User: The target is the uncharacterized yeast protein YML079W: MSANVQEAANAAIEPASFVKVPMPEPPSSLQQLINDWQLIKHREGGYFKETDRSPYTMEVEKPVNGGSGNTEMVTRNQSTLIYYLLTPDSPIGKFHKNINRIIHILQRGKGQYVLVYPDGQVKSFKVGFDYKNGEVSQWVVPGGVFKASFLLPNEEFDNGFLISEVVVPGFDFEDHTFLKGEDELKHLVGPEKAAELAFLA
The starting design is a 76-residue minibinder: GEPVDPNDPEAVKQALRETMAALRRSMALHAAGTLGEGERKALRKLIEKLQERADYLQDLLTEEEQAEVNATSQQQ
Where does it sit?

Model: All structures and outcomes here are computed, not measured. The binder's first helix gathers Met20, Leu23 and Met27 around target Phe173. Its second lies along the target's stretch from Gln38 to Arg43, and its third reaches target Glu174. Each trial is compared with the parent sequence, the best design so far.

User: Are the binder mutations Arg24→Glu, Ile47→Lys and Gln74→Asp favourable together?

Model: No, they are predicted to be strongly unfavourable. In the parent sequence, Arg24 forms salt bridges with target Asp172 and Glu174, Ile47 rests on target Ile40, and Gln74 hydrogen-bonds to target Glu174. The variant cannot be placed reliably. Charge repulsion and lost hydrophobic packing are plausible causes, but no single mutation can be blamed.

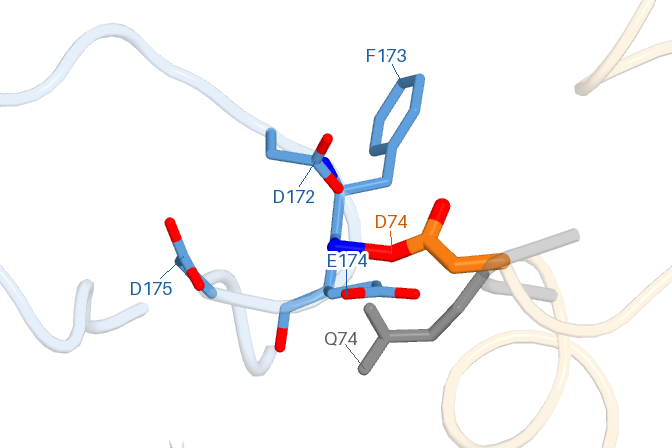
Gln74→Asp near target Asp172, Phe173 and Glu174, with the old binder overlaid on the new pose, the old side chain gray, the new orange and target residues blue. These views use one predicted model apiece and draw its polar contacts as dashes; the text goes by what most predictions agree on, which may be fewer bonds.

User: How would you classify Asp55→Glu?

Model: Neutral for predicted affinity, so it is not kept. The longer acid in helix 2 retains the salt bridge to target Arg43 and reaches target Phe178, while binder Gln58 loses its hydrogen bond to that arginine.

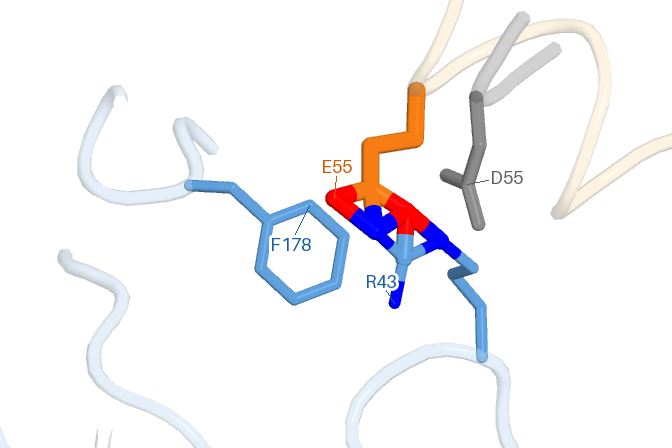
Asp55→Glu with target Arg43 and Phe178.

User: Would Gln51→Leu outcompete the parent sequence?

Model: Yes, it is predicted to, and it is carried forward. In helix 2, glutamine hydrogen-bonds to the backbone of target Lys41 and Arg43. Leucine instead nestles against target His42, Phe48 and Phe173. Covering these rings with a nonpolar side chain seems to outweigh losing those bonds and binder Asp55's salt bridge.

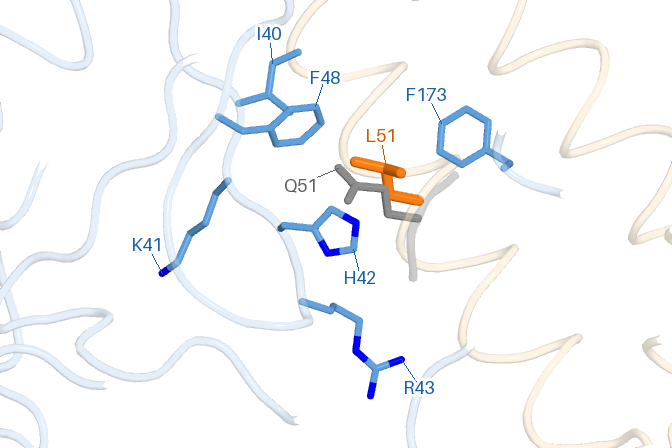
Gln51→Leu with target His42, Phe48 and Phe173.

User: Is His30→Tyr with Thr72→Asn favourable?

Model: It is predicted to be neither favourable nor harmful, and the parent sequence stays. In helix 1, tyrosine keeps histidine's contact with target Ile40, trading target Lys49 for a hydrogen bond to the backbone of target Gln38. Binder Thr72 only grazes the target, and asparagine finds no lasting partner.

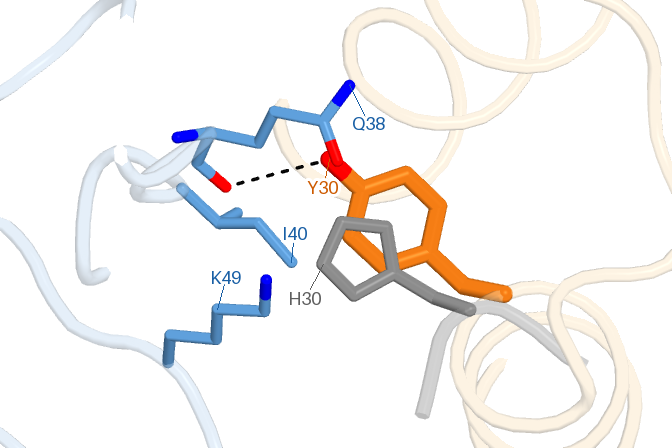
His30→Tyr with target Gln38, Ile40 and Lys49.

User: Classify Arg44→Ile, Glu48→Gln and Asp55→Ser together.

Model: Slightly affinity-reducing in the prediction, so this helix 2 set is dropped. Ile44 touches target Ile40 but lacks arginine's bond to the backbone of target Leu39. Gln48 loses glutamate's hold on target Ile40 and Lys41, while Ser55 gains hydrogen bonds to target Arg43 and Glu44. Their effects cannot be separated.

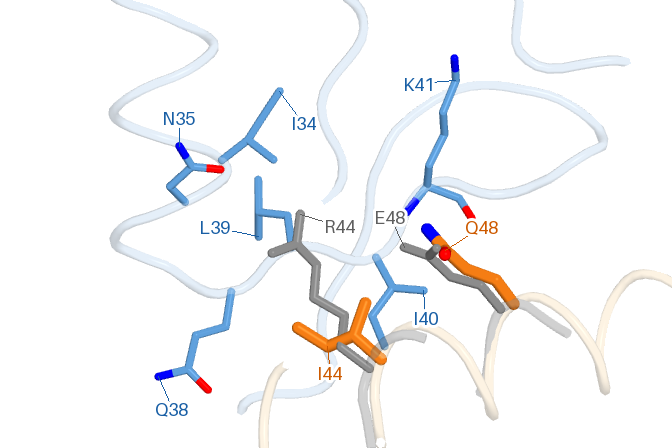
Arg44→Ile and Glu48→Gln with target Gln38, Leu39, Ile40 and Lys41.

User: Would Met20→Tyr outcompete the parent sequence?

Model: Yes, it is expected to, and it is kept. Methionine touches target Phe173 and Glu174, whereas tyrosine touches only Phe173. Pairing two aromatic rings may give a better fit, though the contacts alone do not explain the gain.

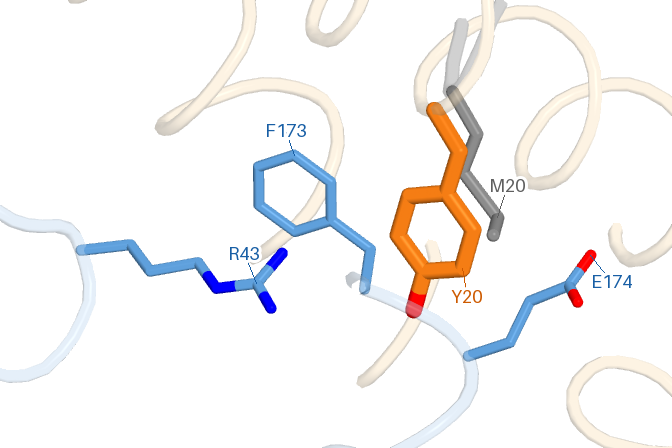
Met20→Tyr with target Arg43, Phe173 and Glu174.

User: Is Gln74→Pro a favourable change?

Model: It is computed to be neutral and is not adopted. Near the end of helix 3, proline gives up glutamine's contact with target Val64. Binder Thr72 and Ser73 gain hydrogen bonds to the target, perhaps compensating.

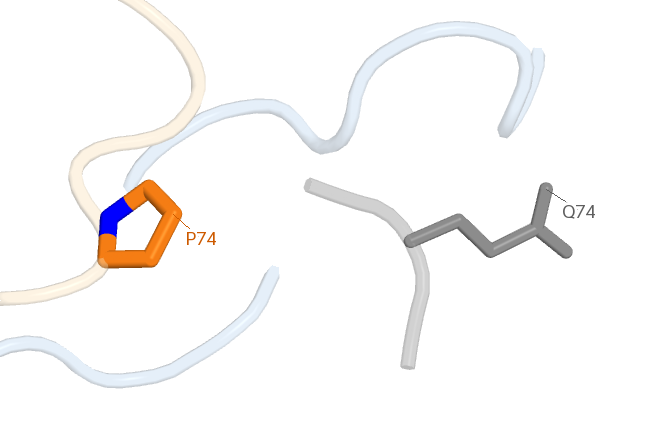
Gln74→Pro, with the old binder overlaid on the new pose.

User: How does Asn70→Trp classify?

Model: As affinity-reducing in the prediction, so asparagine stays. From helix 3, it hydrogen-bonds to target Thr177 and the backbone of target His176. Tryptophan loses those bonds and spreads across target Lys62, Val64, Val74 and nearby acids. The binder shifts, suggesting that the bulky ring is hard to accommodate.

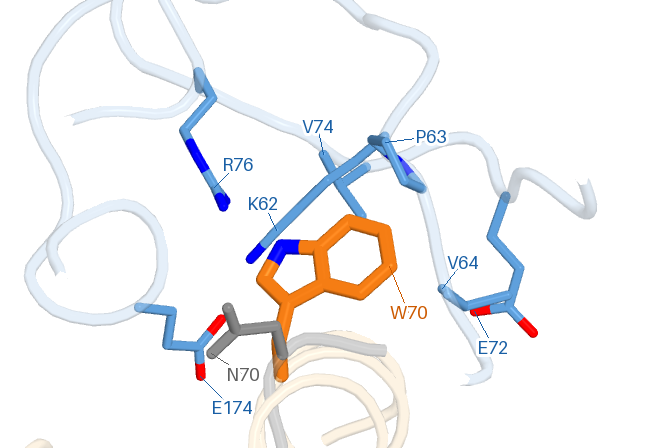
Asn70→Trp, overlaid on the new pose, with target Lys62, Val64, Val74 and Glu174.

User: Would Leu23→Ile, Gln66→Asp and Thr72→Arg together beat the parent sequence?

Model: No, they are predicted to lose by a wide margin. Ile23 still meets target Phe173, and binder position 66 has little contact to lose. Arg72 loses threonine's backbone pairing with target Pro63 and Asn65. The pose moves and binder Arg24's salt bridge to target Glu174 breaks, though which mutation is responsible is unclear.

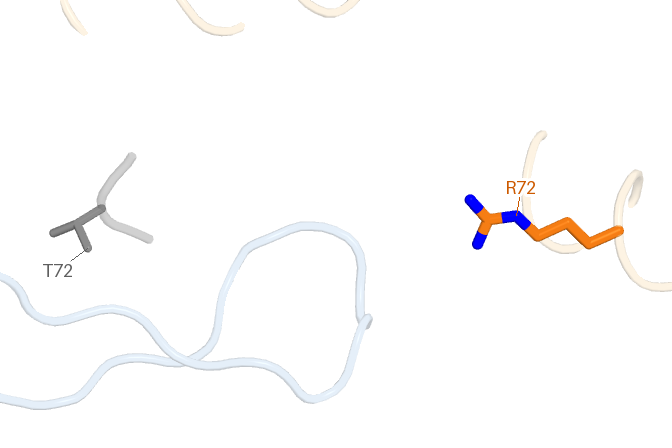
Thr72→Arg, with the old binder overlaid on the new pose.

User: Is Leu51→Gln favourable with binder Tyr20 present?

Model: No, it is modelled as unfavourable, and leucine stays. Glutamine recovers its bonds to the target backbone but leaves target His42 and Phe48, and the binder shifts. Nonpolar packing appears more valuable in this background.

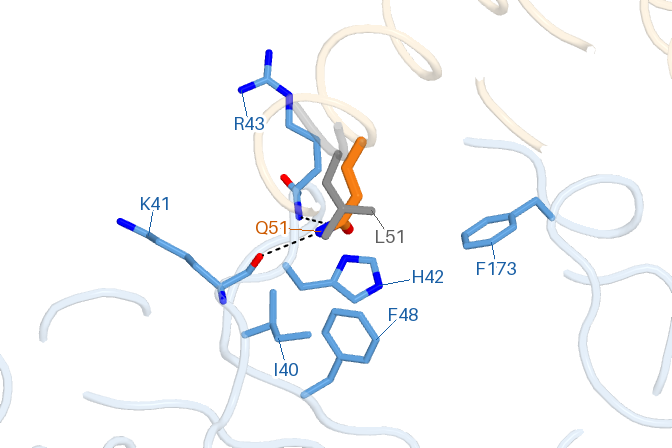
Leu51→Gln with target Lys41, His42, Arg43 and Phe48.

User: Classify Ala31→Arg with Arg44→Ile.

Model: Predicted to be affinity-enhancing, and both are carried forward. In helix 1, Ala31 scarcely reaches target Glu50. Arginine forms a salt bridge with it and lies along the strand as far as target Arg53, despite their like charges. Ile44 exchanges a bond to the backbone of target Leu39 for packing against target Gln38, still touching target Ile40. Either mutation could supply the gain.

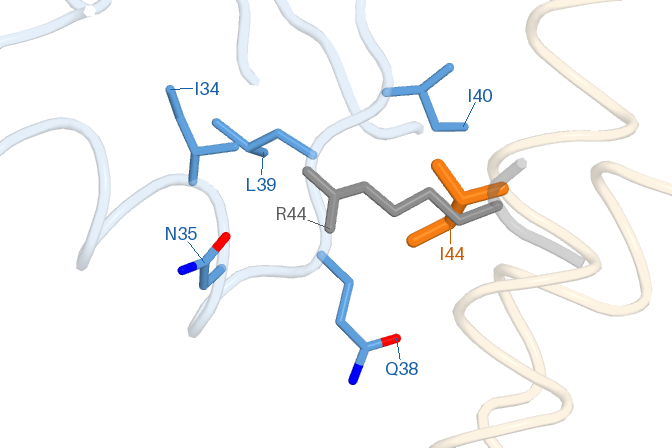
Arg44→Ile with target Gln38, Leu39 and Ile40.

User: Would Leu51→Gln outcompete this new parent sequence?

Model: Plausibly not; the predictions are evenly matched, so leucine remains. Glutamine again swaps contact with the target's rings for bonds to the backbone of target Lys41 and Arg43. Leucine's advantage apparently depends on the rest of the binder.

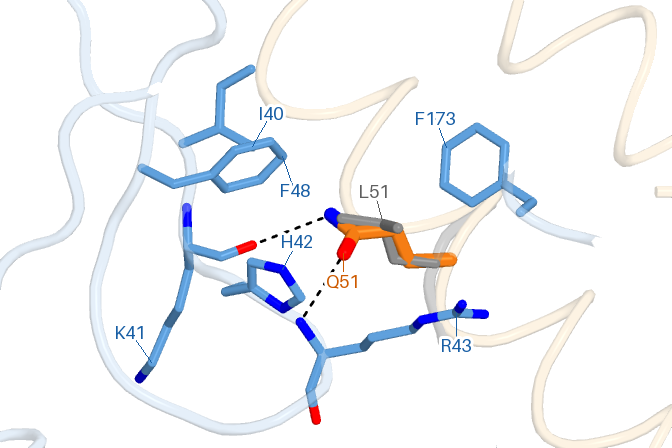
Leu51→Gln with target Lys41, Arg43, Phe48 and Phe173.

User: Is Ala71→Tyr favourable?

Model: It is predicted to be neutral and is left out. Both residues hydrogen-bond to target Glu174 through their own backbone in helix 3. The added ring leans on that glutamate with no evident benefit.

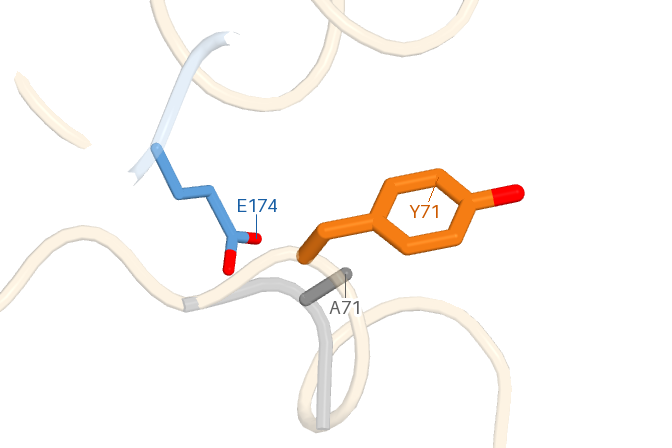
Ala71→Tyr with target Glu174.

User: How would you classify Leu51→His?

Model: Affinity-reducing as modelled, so the parent sequence stands. Histidine keeps contact with target Phe48 and meets target Arg43, but loses target His42 and Phe173. It seems to offer neither leucine's nonpolar fit nor glutamine's hydrogen bonds.

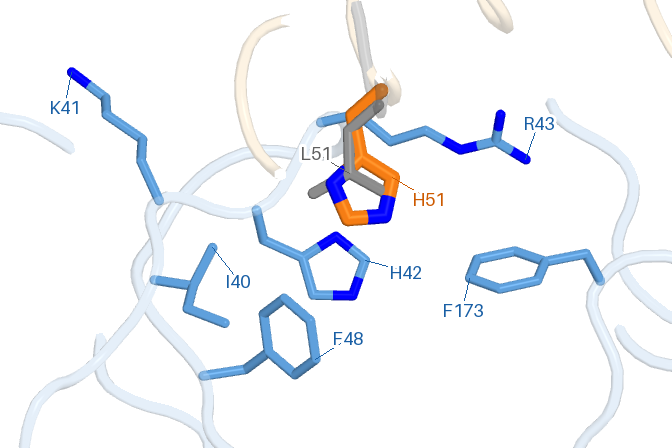
Leu51→His with target His42, Arg43, Phe48 and Phe173.

User: Would Leu51→Gln, Asp55→Ser and Asn70→Arg together outcompete the parent sequence?

Model: Yes, by a slight predicted margin, and all are kept. Gln51 regains its bonds to the target backbone while still touching target Phe48. Ser55 rests against target Arg43 and removes a negative charge near target Glu44. Where Asn70 makes only glancing contact, arginine reaches target Lys62, Ile99 and Glu174, although the lysine shares its charge. The gain belongs to the combination.

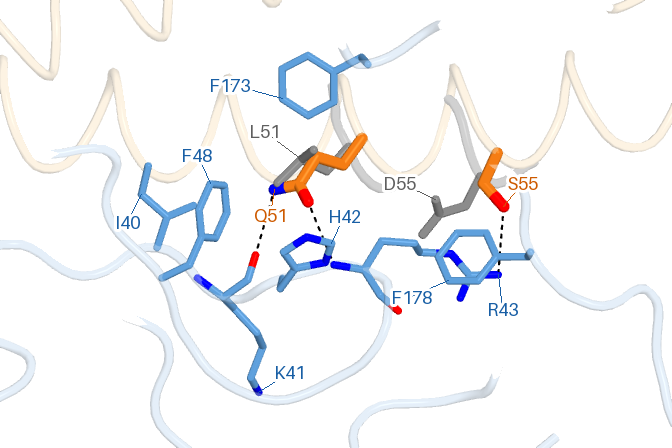
Leu51→Gln and Asp55→Ser with target Lys41, Arg43, Phe48 and Phe178.

User: Which design ranks highest overall?

Model: That variant, which has a confidently modelled interface and is predicted to bind far better than the start. It carries Met20→Tyr, Ala31→Arg, Arg44→Ile, Asp55→Ser and Asn70→Arg: GEPVDPNDPEAVKQALRETYAALRRSMALHRAGTLGEGERKALIKLIEKLQERASYLQDLLTEEEQAEVRATSQQQ

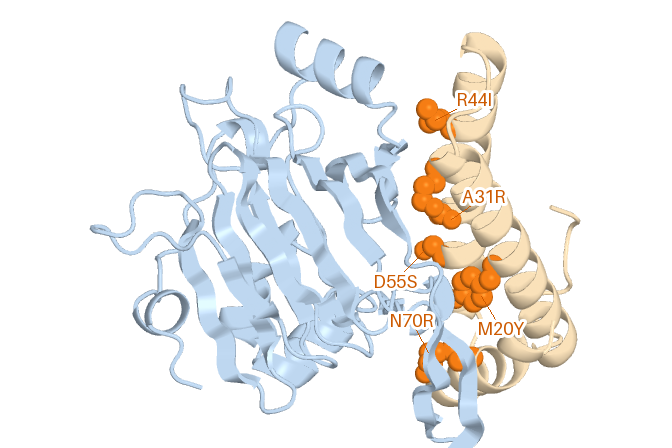
The final complex, with the target pale blue, the binder pale orange and side chains that differ from the start as orange spheres.

User: What does this target want from a binder?

Model: The predictions favour hydrophobic cover for target Phe173, from binder Tyr20, Leu23 and Met27, and for target Ile40, from binder Ile44 and Ile47. Around these, binder Arg24 pairs with target Asp172 and Glu174, and binder Arg31 with target Glu50. Of these choices, only aromatic Tyr20 is tested alone. Binder position 51 suits leucine against the target's rings or, in some backgrounds, glutamine bonded to its backbone.

They disfavour histidine at binder position 51, tryptophan at 70 and, tested only together, acids facing target Glu174 with lysine facing target Ile40. The combination of binder Ile23, Asp66 and Arg72 is also one to avoid. Extra contacts alone do not ensure better predicted binding.